# A minibinder against a gammaproteobacterial PAS domain protein

Target, a PAS domain-containing protein from Gammaproteobacteria: MENYALLAFRHAPTPIVVLSYRRIKALNDAFANLFGYTHDELLNQSMQKLFPSVEDFEKIGKEALTGLGLQTNRHYCDERFMRHKTGEIFWATTHGRTLTPDDPFKLAIWHFEKKPQVLSESQLTAREAQIAQYVV

Starting binder, 89 residues: SASKKIAKIIIEALKLARKAIKNGKNEESLKEALDIFKPYYHEAKRLARASNSEENDELKELLEIARDLFIILQNALQKVKEKEEEEKQ

Predicted structure:
Amino acid sequence: MENYALLAFRHAPTPIVVLSYRRIKALNDAFANLFGYTHDELLNQSMQKLFPSVEDFEKIGKEALTGLGLQTNRHYCDERFMRHKTGEIFWATTHGRTLTPDDPFKLAIWHFEKKPQVLSESQLTAREAQIAQYVV
Amino acid sequence: SASKKIAKIIIEALKLARKAIKNGKNEESLKEALDIFKPYYHEAKRLARASNSEENDELKELLEIARDLFIILQNALQKVKEKEEEEKQ
């Protein structure tokens, strides 16, 4: 018997993770690839190492707990810096939903969308000239 | 306007980044640039959030540039720290 739900989850192009109390209980291939880890390296680990710092992890946790718990926002959306296995940071849109509104972190599903950069180091001078027109 | 204020902030931040990169990307120069830039970045975000929910494309573009500048500085600092760790071994 084929498990079409598992196939859809595993092979979905969108990075998806299932969390319990901010620990990774399930992840698809796109999520592992986004952060540069293997599935086994992330399974049952805290999300903490995927944030730029402990301070950022704690701050975002407080904001997410409030946002997930308000019921007025069935789909909590935010943008934040995340940290790849190499240590490099990147910007991502994150979408969260709790399946346990009375205890929002008990079981939550998140998906991620990496935002491509619009500025590179080689473009710093050219972008300064471009932006100067906004102040004229 | 919010766009003009944010653009001025980003221009100053770009100058700081170029100076830090021109000065050889050492840990001290990059840390100094980040310390000066972080308040500017937070102010730009605050101004953008306060502007309105019907933000024009101009303000959105400026914020993306500010975000990416922060990424450039942070990743440069990380690479310098890794190089210094390797040299100590």
């Amino acid at each position: 018997m084929e498990n079409y739900a598992l196939l859809a989850f595993r092979h979905a192009p969108t990075p998806i993770v299932v969390l319990s109390y901010r620990r990774i209980k399930a992840l698809n291939d796109a999520f592992a690839n986004l952060f540069g880890y293997t599935h086994d390296e992330l399974l049952n680990q805290s999300m903490q190492k995927l944030f730029p710092s402990v301070e950022d992890f704690e701050k975002i946790g407080k904001e997410a707990l409030t946002g997930l718990g308000l019921q007025t926002n069935r789909h909590y959306c935010d943008e934040r810096f995340m940290r790849h296995k190499t240590g490099e940071i990147f910007w991502a849109t994150t979408h969260g939903r709790t399946l346990t509104p009375d205890d929002p972190f008990k079981l939550a599903i998140w998906h991620f969308e990496k935002k491509p950069q619009v500025l590179s180091e080689s473009q710093l001078t050219a972008r300064e000239a471009q932006i100067a027109q906004y102040v004229v | 306007s919010a766009s003009k204020k944010i653009a001025k902030i980003i221009i100053e931040a770009l100058k700081l980044a170029r100076k830090a990169i021109k000065n050889g990307k050492n840990e001290e120069s990059l840390k100094e640039a980040l310390d000066i830039f972080k308040p500017y970045y937070h102010e730009a975000k605050r101004l953008a959030r306060a502007s309105n929910s019907e933000e024009n494309d101009e303000l959105k573009e400026l914020l993306e540039i500010a975000r990416d500048l922060f990424i450039i500085l942070q990743n440069a600092l990380q690479k310098v720290k890794e190089k210094e760790e390797e040299e100590k071994q």

The site combined a target helix carrying Leu124, Glu128 and Ile131, the loop before it around Leu119, and strands carrying Phe81, Ile89 and Trp91. Binder helix 1 lay against the target helix, helix 4 spanned all three parts, and helix 3 reached the strands.

All structures and binding changes were computational predictions, not measurements. Each candidate carried two swaps in the binder and was compared with the template, the best design up to then.

## Contacts along the target helix and strands

The first candidate combined Leu14Phe and Arg67Val. Leu14 had rested on target Leu124 and Glu128, and Arg67 on target Phe81 and Trp91. It ranked lower, and no reliable pose emerged. Valine may have been too short to cover the aromatic pair, or phenylalanine too bulky.

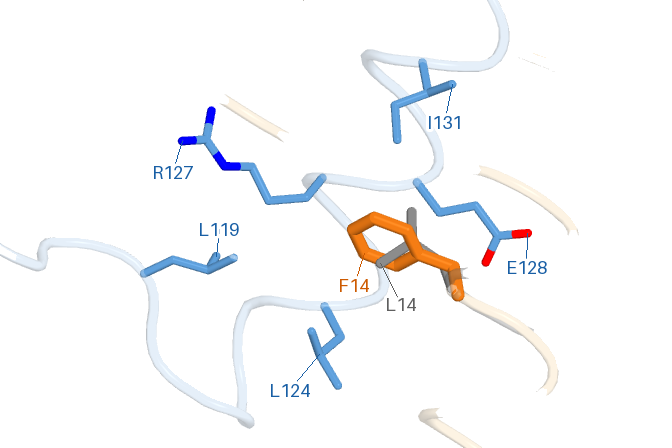
Leu14Phe near target Leu124, Glu128 and Ile131, with the old side chain gray, the new one orange and target residues blue. Each close-up shows one of several predicted models, with close polar atoms joined by dashes; some don't hold up in repeat predictions, and the text doesn't count them.

Phe70Met and Gln78Tyr altered helix 4, where Phe70 had touched target Phe81 and Ile89, and Gln78 target Gly87. Predicted affinity held level, and the template stayed. Methionine kept only Phe81 while tyrosine added target Thr86, so a loss and a gain may have cancelled.

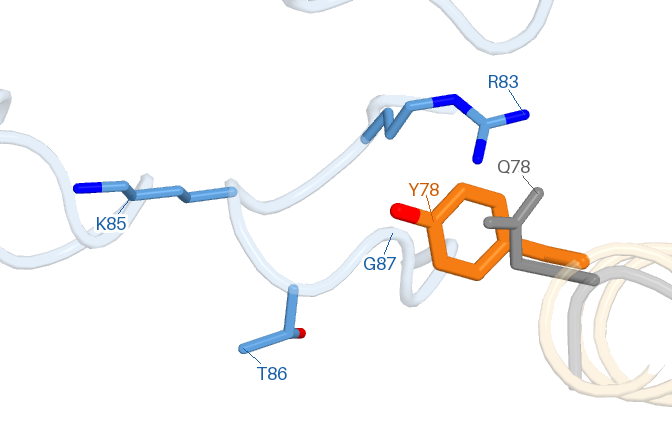
Gln78Tyr beside target Thr86 and Gly87.

Leu69Met replaced a contact with target Leu119, and Glu82Lys reversed a charge that grazed target Thr86. The modelled interaction got weaker. Without a dependable pose, the cause remained unclear.

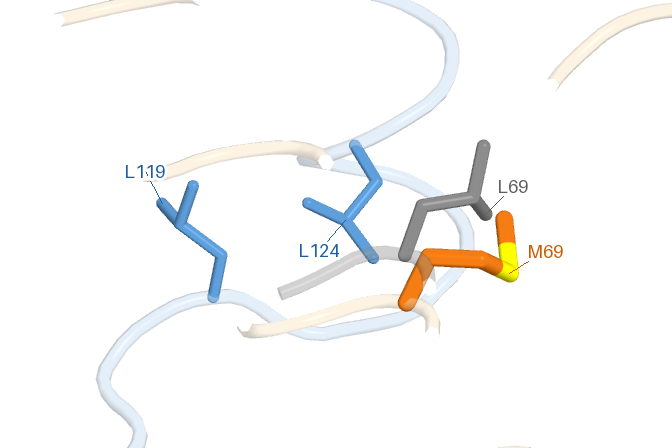
Leu69Met with target Leu119 and Leu124.

Lys15Arg and Tyr41Lys changed residues lying against target Glu128 and Phe81, respectively. This candidate ranked higher and became the template. Arg15 formed a salt bridge with Glu128, Lys41 sat loosely near target Glu55 and Asp56, and binder His42 and Lys45 engaged target Lys59 and Glu63. Better charge pairing probably helped, though neither swap was tested alone.

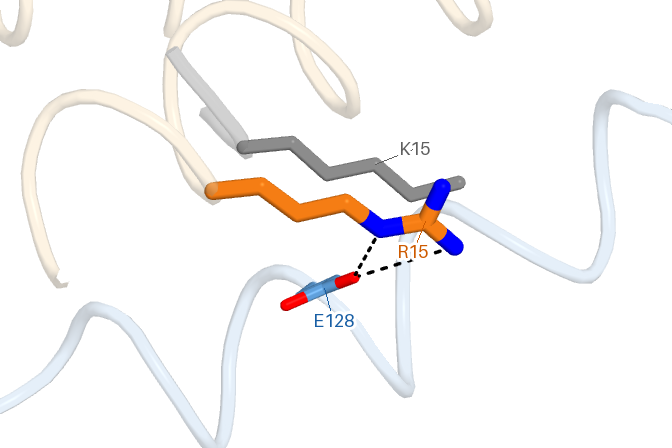
Lys15Arg beside target Glu128.

Glu58Lys came with Ile71Val. Glu58 had leaned on target Tyr134, and Ile71 on target Phe81, Ile89 and Phe90. Predicted affinity fell sharply. Lys58 still met Tyr134, but valine retained only Phe81, suggesting that the missing methyl group had helped fill the hydrophobic patch.

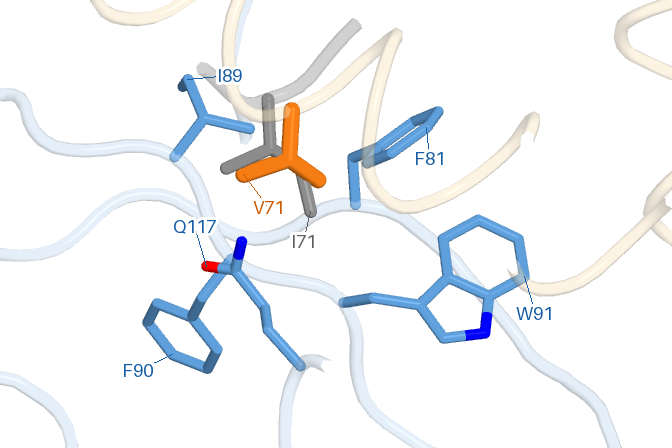
Ile71Val with target Phe81, Ile89 and Phe90.

## Helix 4 and its surroundings

Ile72Ala shortened a side chain lying on target Leu119 and Ser120. Its partner, Asn75Ile, replaced a residue that touched target Glu88 and hydrogen-bonded to the Ile89 backbone. The modelled interface deteriorated badly, leaving no trustworthy pose. Alanine offers little surface and isoleucine has no polar side-chain group, so either could have been responsible.

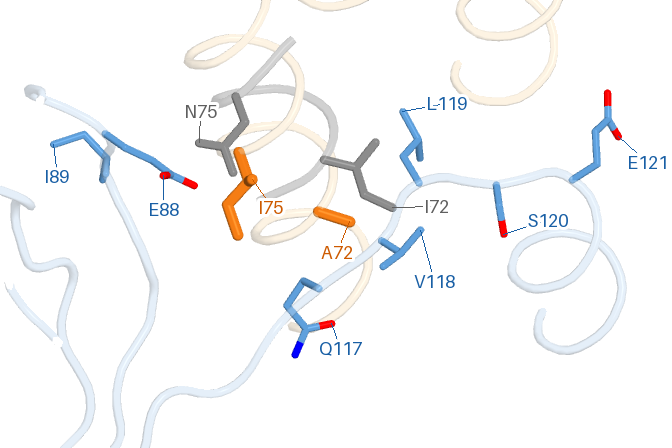
Ile72Ala and Asn75Ile with target Glu88, Ile89, Leu119 and Ser120.

Ile65Thr was paired with Glu82Asp. Ile65 had contacted target Ile131, while Glu82 only brushed target Thr86. The modelled interaction got stronger, and both swaps entered the template. Thr65 kept Ile131 and added packing and a hydrogen bond with target Arg127, although binder Leu69 left target Leu119. Asp82 stayed peripheral, making threonine the likelier contributor.

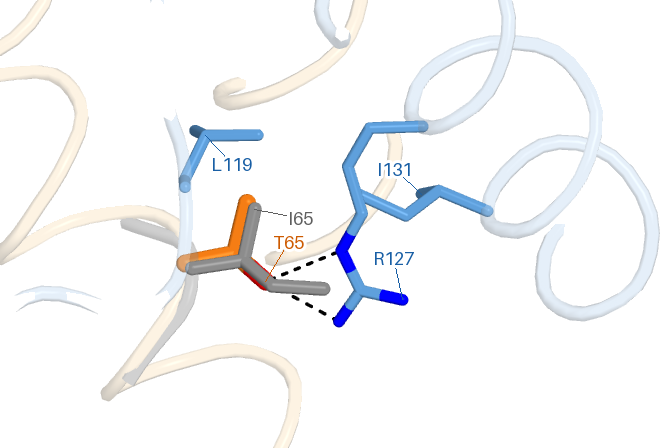
Ile65Thr with target Arg127 and Ile131.

Phe70Met returned alongside Gln74Trp; both original residues had touched target Ile89, and Phe70 also Phe81. The candidate ranked lower. Trp74 kept Ile89 and hydrogen-bonded to the target Gly87 backbone, but Met70 lost Ile89 and binder Lys45 lost a salt bridge to target Asp78. Those losses may have outweighed the gains.

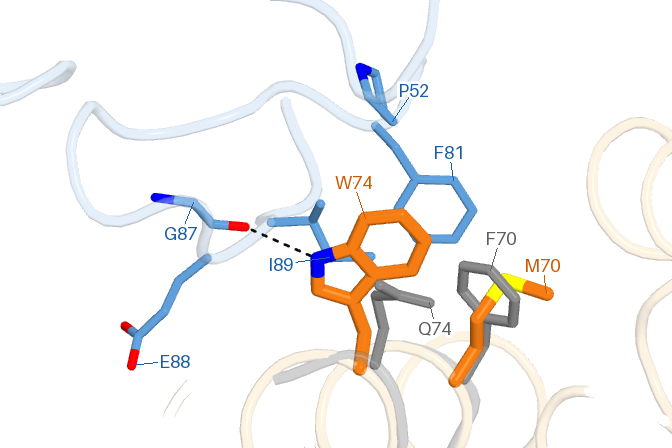
Gln74Trp and Phe70Met with target Phe81, Gly87 and Ile89.

Ile21Lys and Thr65Ser changed an isoleucine resting on target Glu121 and the threonine contacting target Arg127 and Ile131. Predicted affinity fell. Lys21 found no lasting partner, despite the nearby acid. Ser65 preserved the hydrogen bond but not the packing, which suggested a role for threonine's methyl group.

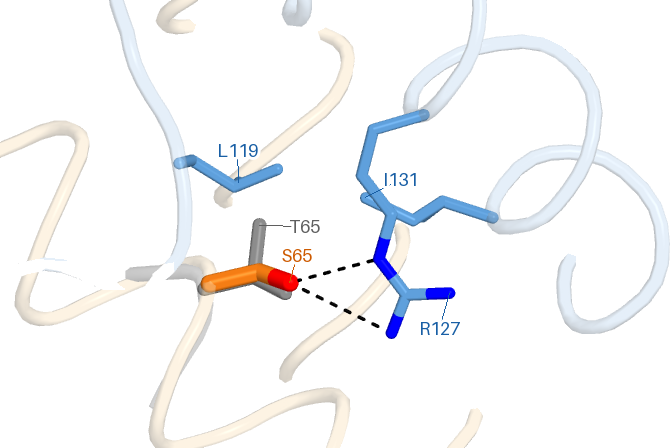
Thr65Ser with target Arg127 and Ile131.

## Helix 3 and the neighbouring packing

Arg18Ile removed a residue that lay on target Leu124 and Thr125 and formed a salt bridge with Glu128. Lys45Arg altered one that paired with target Glu63 and Asp78. The modelled interface improved, making this the new template. Ile18 packed against all of its predecessor's partners. Arg45 kept its salt bridges, added target Ile60, Arg80 and Trp91, and hydrogen-bonded to the Glu79 backbone, plausibly through its longer reach and broad guanidinium group.

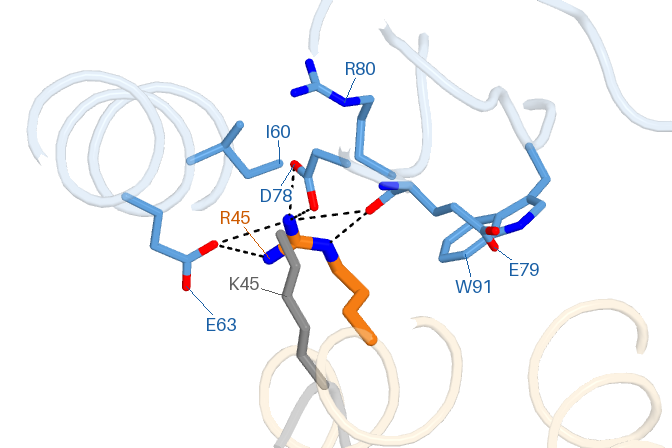
Lys45Arg among target Ile60, Glu63, Asp78, Glu79, Arg80 and Trp91.

Lys41Tyr was tried with Phe70Met. Lys41 now paired with target Asp56 and touched Phe81, while Phe70 covered target Phe81 and Ile89. The ranking dropped steeply. Both new residues touched only Phe81. Since Phe70Met had once been tolerated, the lost salt bridge was a likely part of the cost.

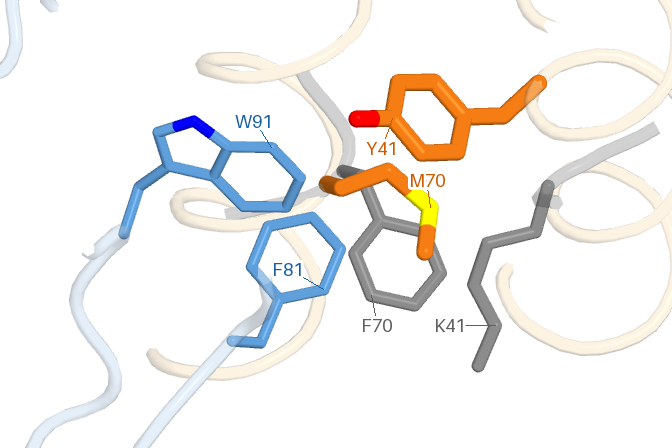
Lys41Tyr and Phe70Met near target Phe81 and Trp91, with the old binder laid onto the new pose.

Asp68Val and Asn75Phe replaced polar residues in helix 4. Asp68 had hydrogen-bonded to the target backbone at Val118 and Leu119, and Asn75 at Ile89. The modelled interaction got much weaker, with no credible pose. Neither new side chain could make such bonds, probably leaving backbone groups unsatisfied.

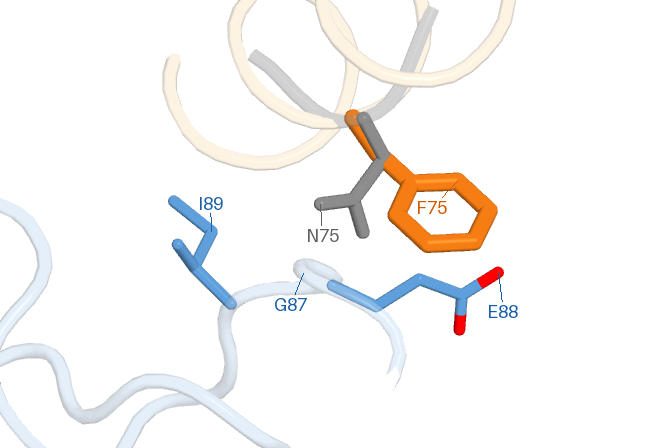
Asn75Phe near target Glu88 and Ile89, with the variant laid onto the earlier design's pose.

Leu14Phe and Phe70Trp enlarged two side chains, the first lying on target Leu124, Arg127 and Glu128, the second on target Phe81 and Ile89. Predicted affinity fell a long way. Phe14 added target Leu119 and Ile131, but Trp70 lost Ile89, and helix 3 lost hydrogen bonds to target Glu55 and Glu79. The extra bulk may have shifted the binder.

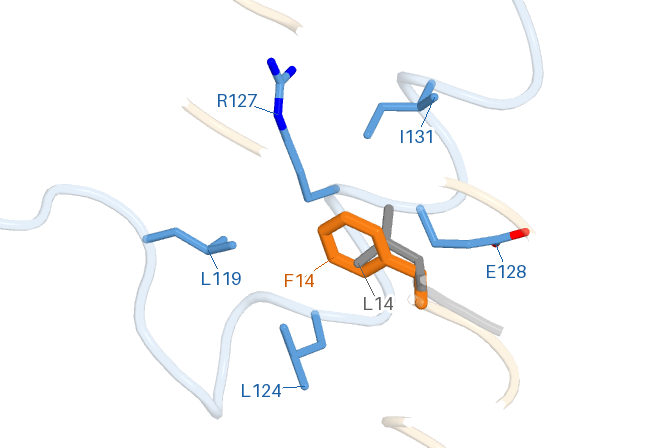
Leu14Phe with target Leu119, Leu124, Arg127, Glu128 and Ile131.

Lys4Asn changed a contact with target Val135, and Arg45Tyr replaced the arginine linking target Glu63, Asp78 and Trp91. The ranking was essentially unchanged, so the template was kept. Asn4 made only glancing contact. Tyr45 packed on target Arg80, Phe81 and Trp91 and hydrogen-bonded to Asp56 and the Phe81 backbone, apparently offsetting the lost salt bridges.

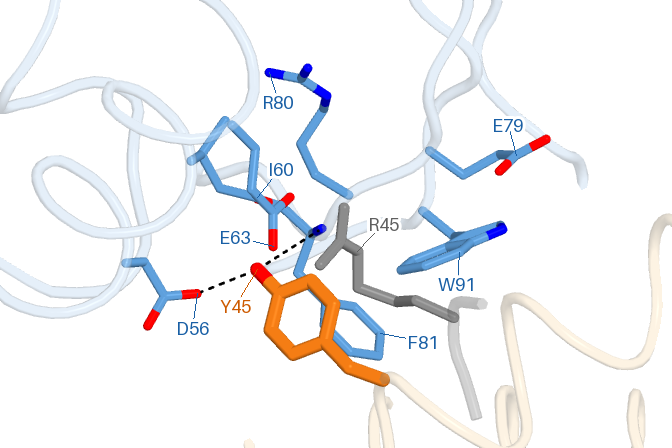
Arg45Tyr with target Asp56, Arg80, Phe81 and Trp91.

## The target loop and the rim

Ile72Tyr was combined with Gln78Ser. Ile72 had lain along target Leu119, Ser120 and Glu121, and Gln78 against target Gly87. The modelled interface deteriorated markedly. Tyr72 hydrogen-bonded to Glu121 and reached target Leu124 but left Ser120, while Ser78 had no stable partner. A poorer fit to the loop, the lost rim contact, or both could explain this.

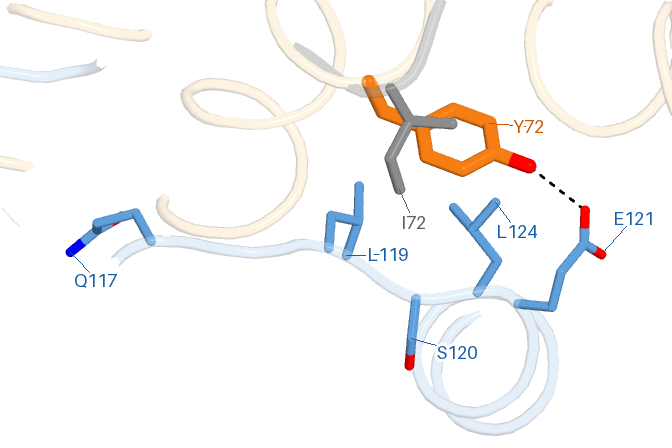
Ile72Tyr with target Leu119, Ser120, Glu121 and Leu124.

Ile18Val trimmed a residue touching target Leu124, Thr125 and Glu128, and Arg49Ile removed a salt bridge to target Asp78. Predicted affinity barely moved, and neither swap was adopted. Val18 kept only Leu124, and Ile49 met target Glu79. The lost contacts were perhaps dispensable, or balanced by gains such as binder Ala48 reaching target Trp91.

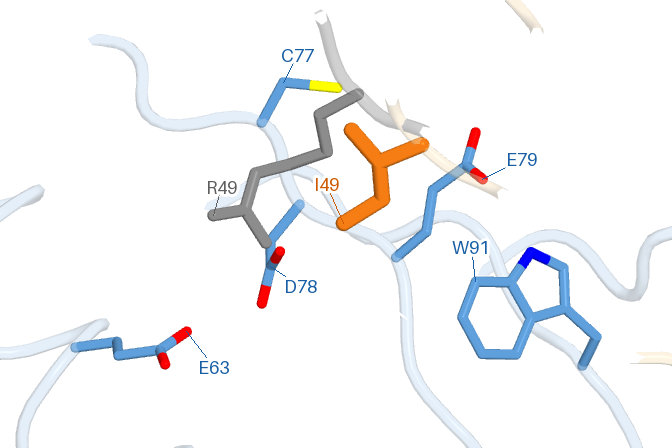
Arg49Ile near target Asp78 and Glu79.

Ile21Tyr and Phe70Leu changed residues contacting target Glu121 and the target Phe81–Ile89 patch, respectively. This pair ranked lower. Tyr21 gained a hydrogen bond to Glu121 and contact with target Leu124, but Leu70, like methionine and tryptophan, missed Ile89. Phenylalanine seemed to fit that patch most fully.

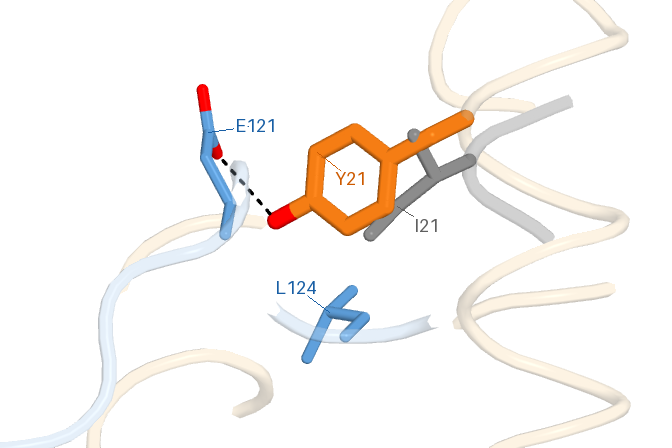
Ile21Tyr with target Glu121 and Leu124.

Glu58Leu replaced the acid beside target Tyr134, and Thr65Gln lengthened the residue touching target Arg127 and Ile131. The modelled interaction weakened greatly. Leu58 still met Tyr134. Gln65, like serine, bonded to Arg127 but lost Ile131, suggesting that the hydrogen bond alone was insufficient, though removing Glu58 may also have mattered.

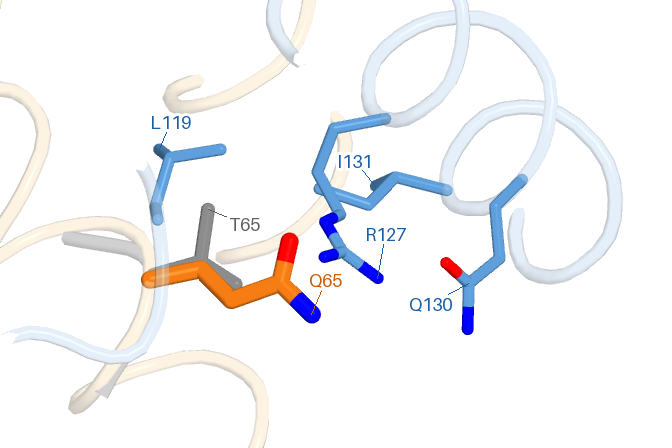
Thr65Gln with target Arg127 and Ile131.

Arg67His and Leu69Phe put rings where arginine had covered target Phe81 and Trp91 and leucine had touched target Leu124. The candidate ranked far lower and could not be placed with confidence. Histidine's shorter reach or crowding by phenylalanine may have been the cause.

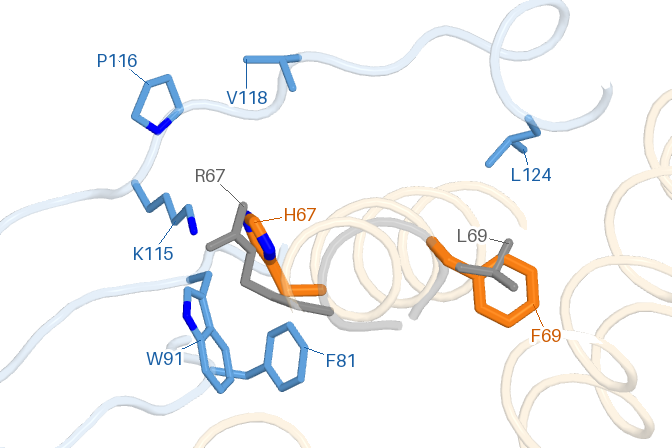
Arg67His and Leu69Phe with target Phe81, Trp91 and Leu124.

## The resulting interface

The best design carried Lys15Arg, Arg18Ile, Tyr41Lys, Lys45Arg, Ile65Thr and Glu82Asp. It ranked far above the starting binder, with a confidently predicted interface.

Its sequence: SASKKIAKIIIEALRLAIKAIKNGKNEESLKEALDIFKPYKHEARRLARASNSEENDELKELLETARDLFIILQNALQKVKDKEEEEKQ

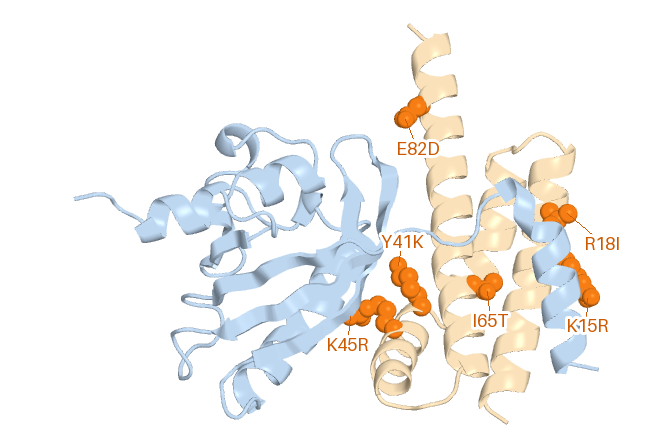
The final complex, with the target pale blue, the binder pale orange and side chains differing from the start as orange spheres.

Because swaps came in pairs, single-position preferences remained inferences. On the target's strands, the predictions favored binder Phe70 and Ile71 covering both Phe81 and Ile89, with Arg67 across Phe81 and Trp91. They also favored the polar binder residues Asp68 and Asn75 bonding to the target backbone, with Ile72 along the loop.

Against the target helix, they favored medium aliphatic side chains at binder positions 14, 18, 21 and 69, Arg15 opposite target Glu128, and Thr65 bonding to target Arg127 while packing on Ile131. On helix 3, they favored Lys41 near target Asp56 and, at position 45, a large side chain able both to pack and to hydrogen-bond, either arginine or tyrosine. Binder positions 4 and 49 appeared tolerant.

The predictions argued against hydrophobic replacements for the backbone-binding residues, shortening binder positions 67, 71 or 72, bulky rings at 14, 69 or 72, and possibly replacing Glu58. A new hydrogen bond did not reliably raise predicted affinity when packing was lost with it.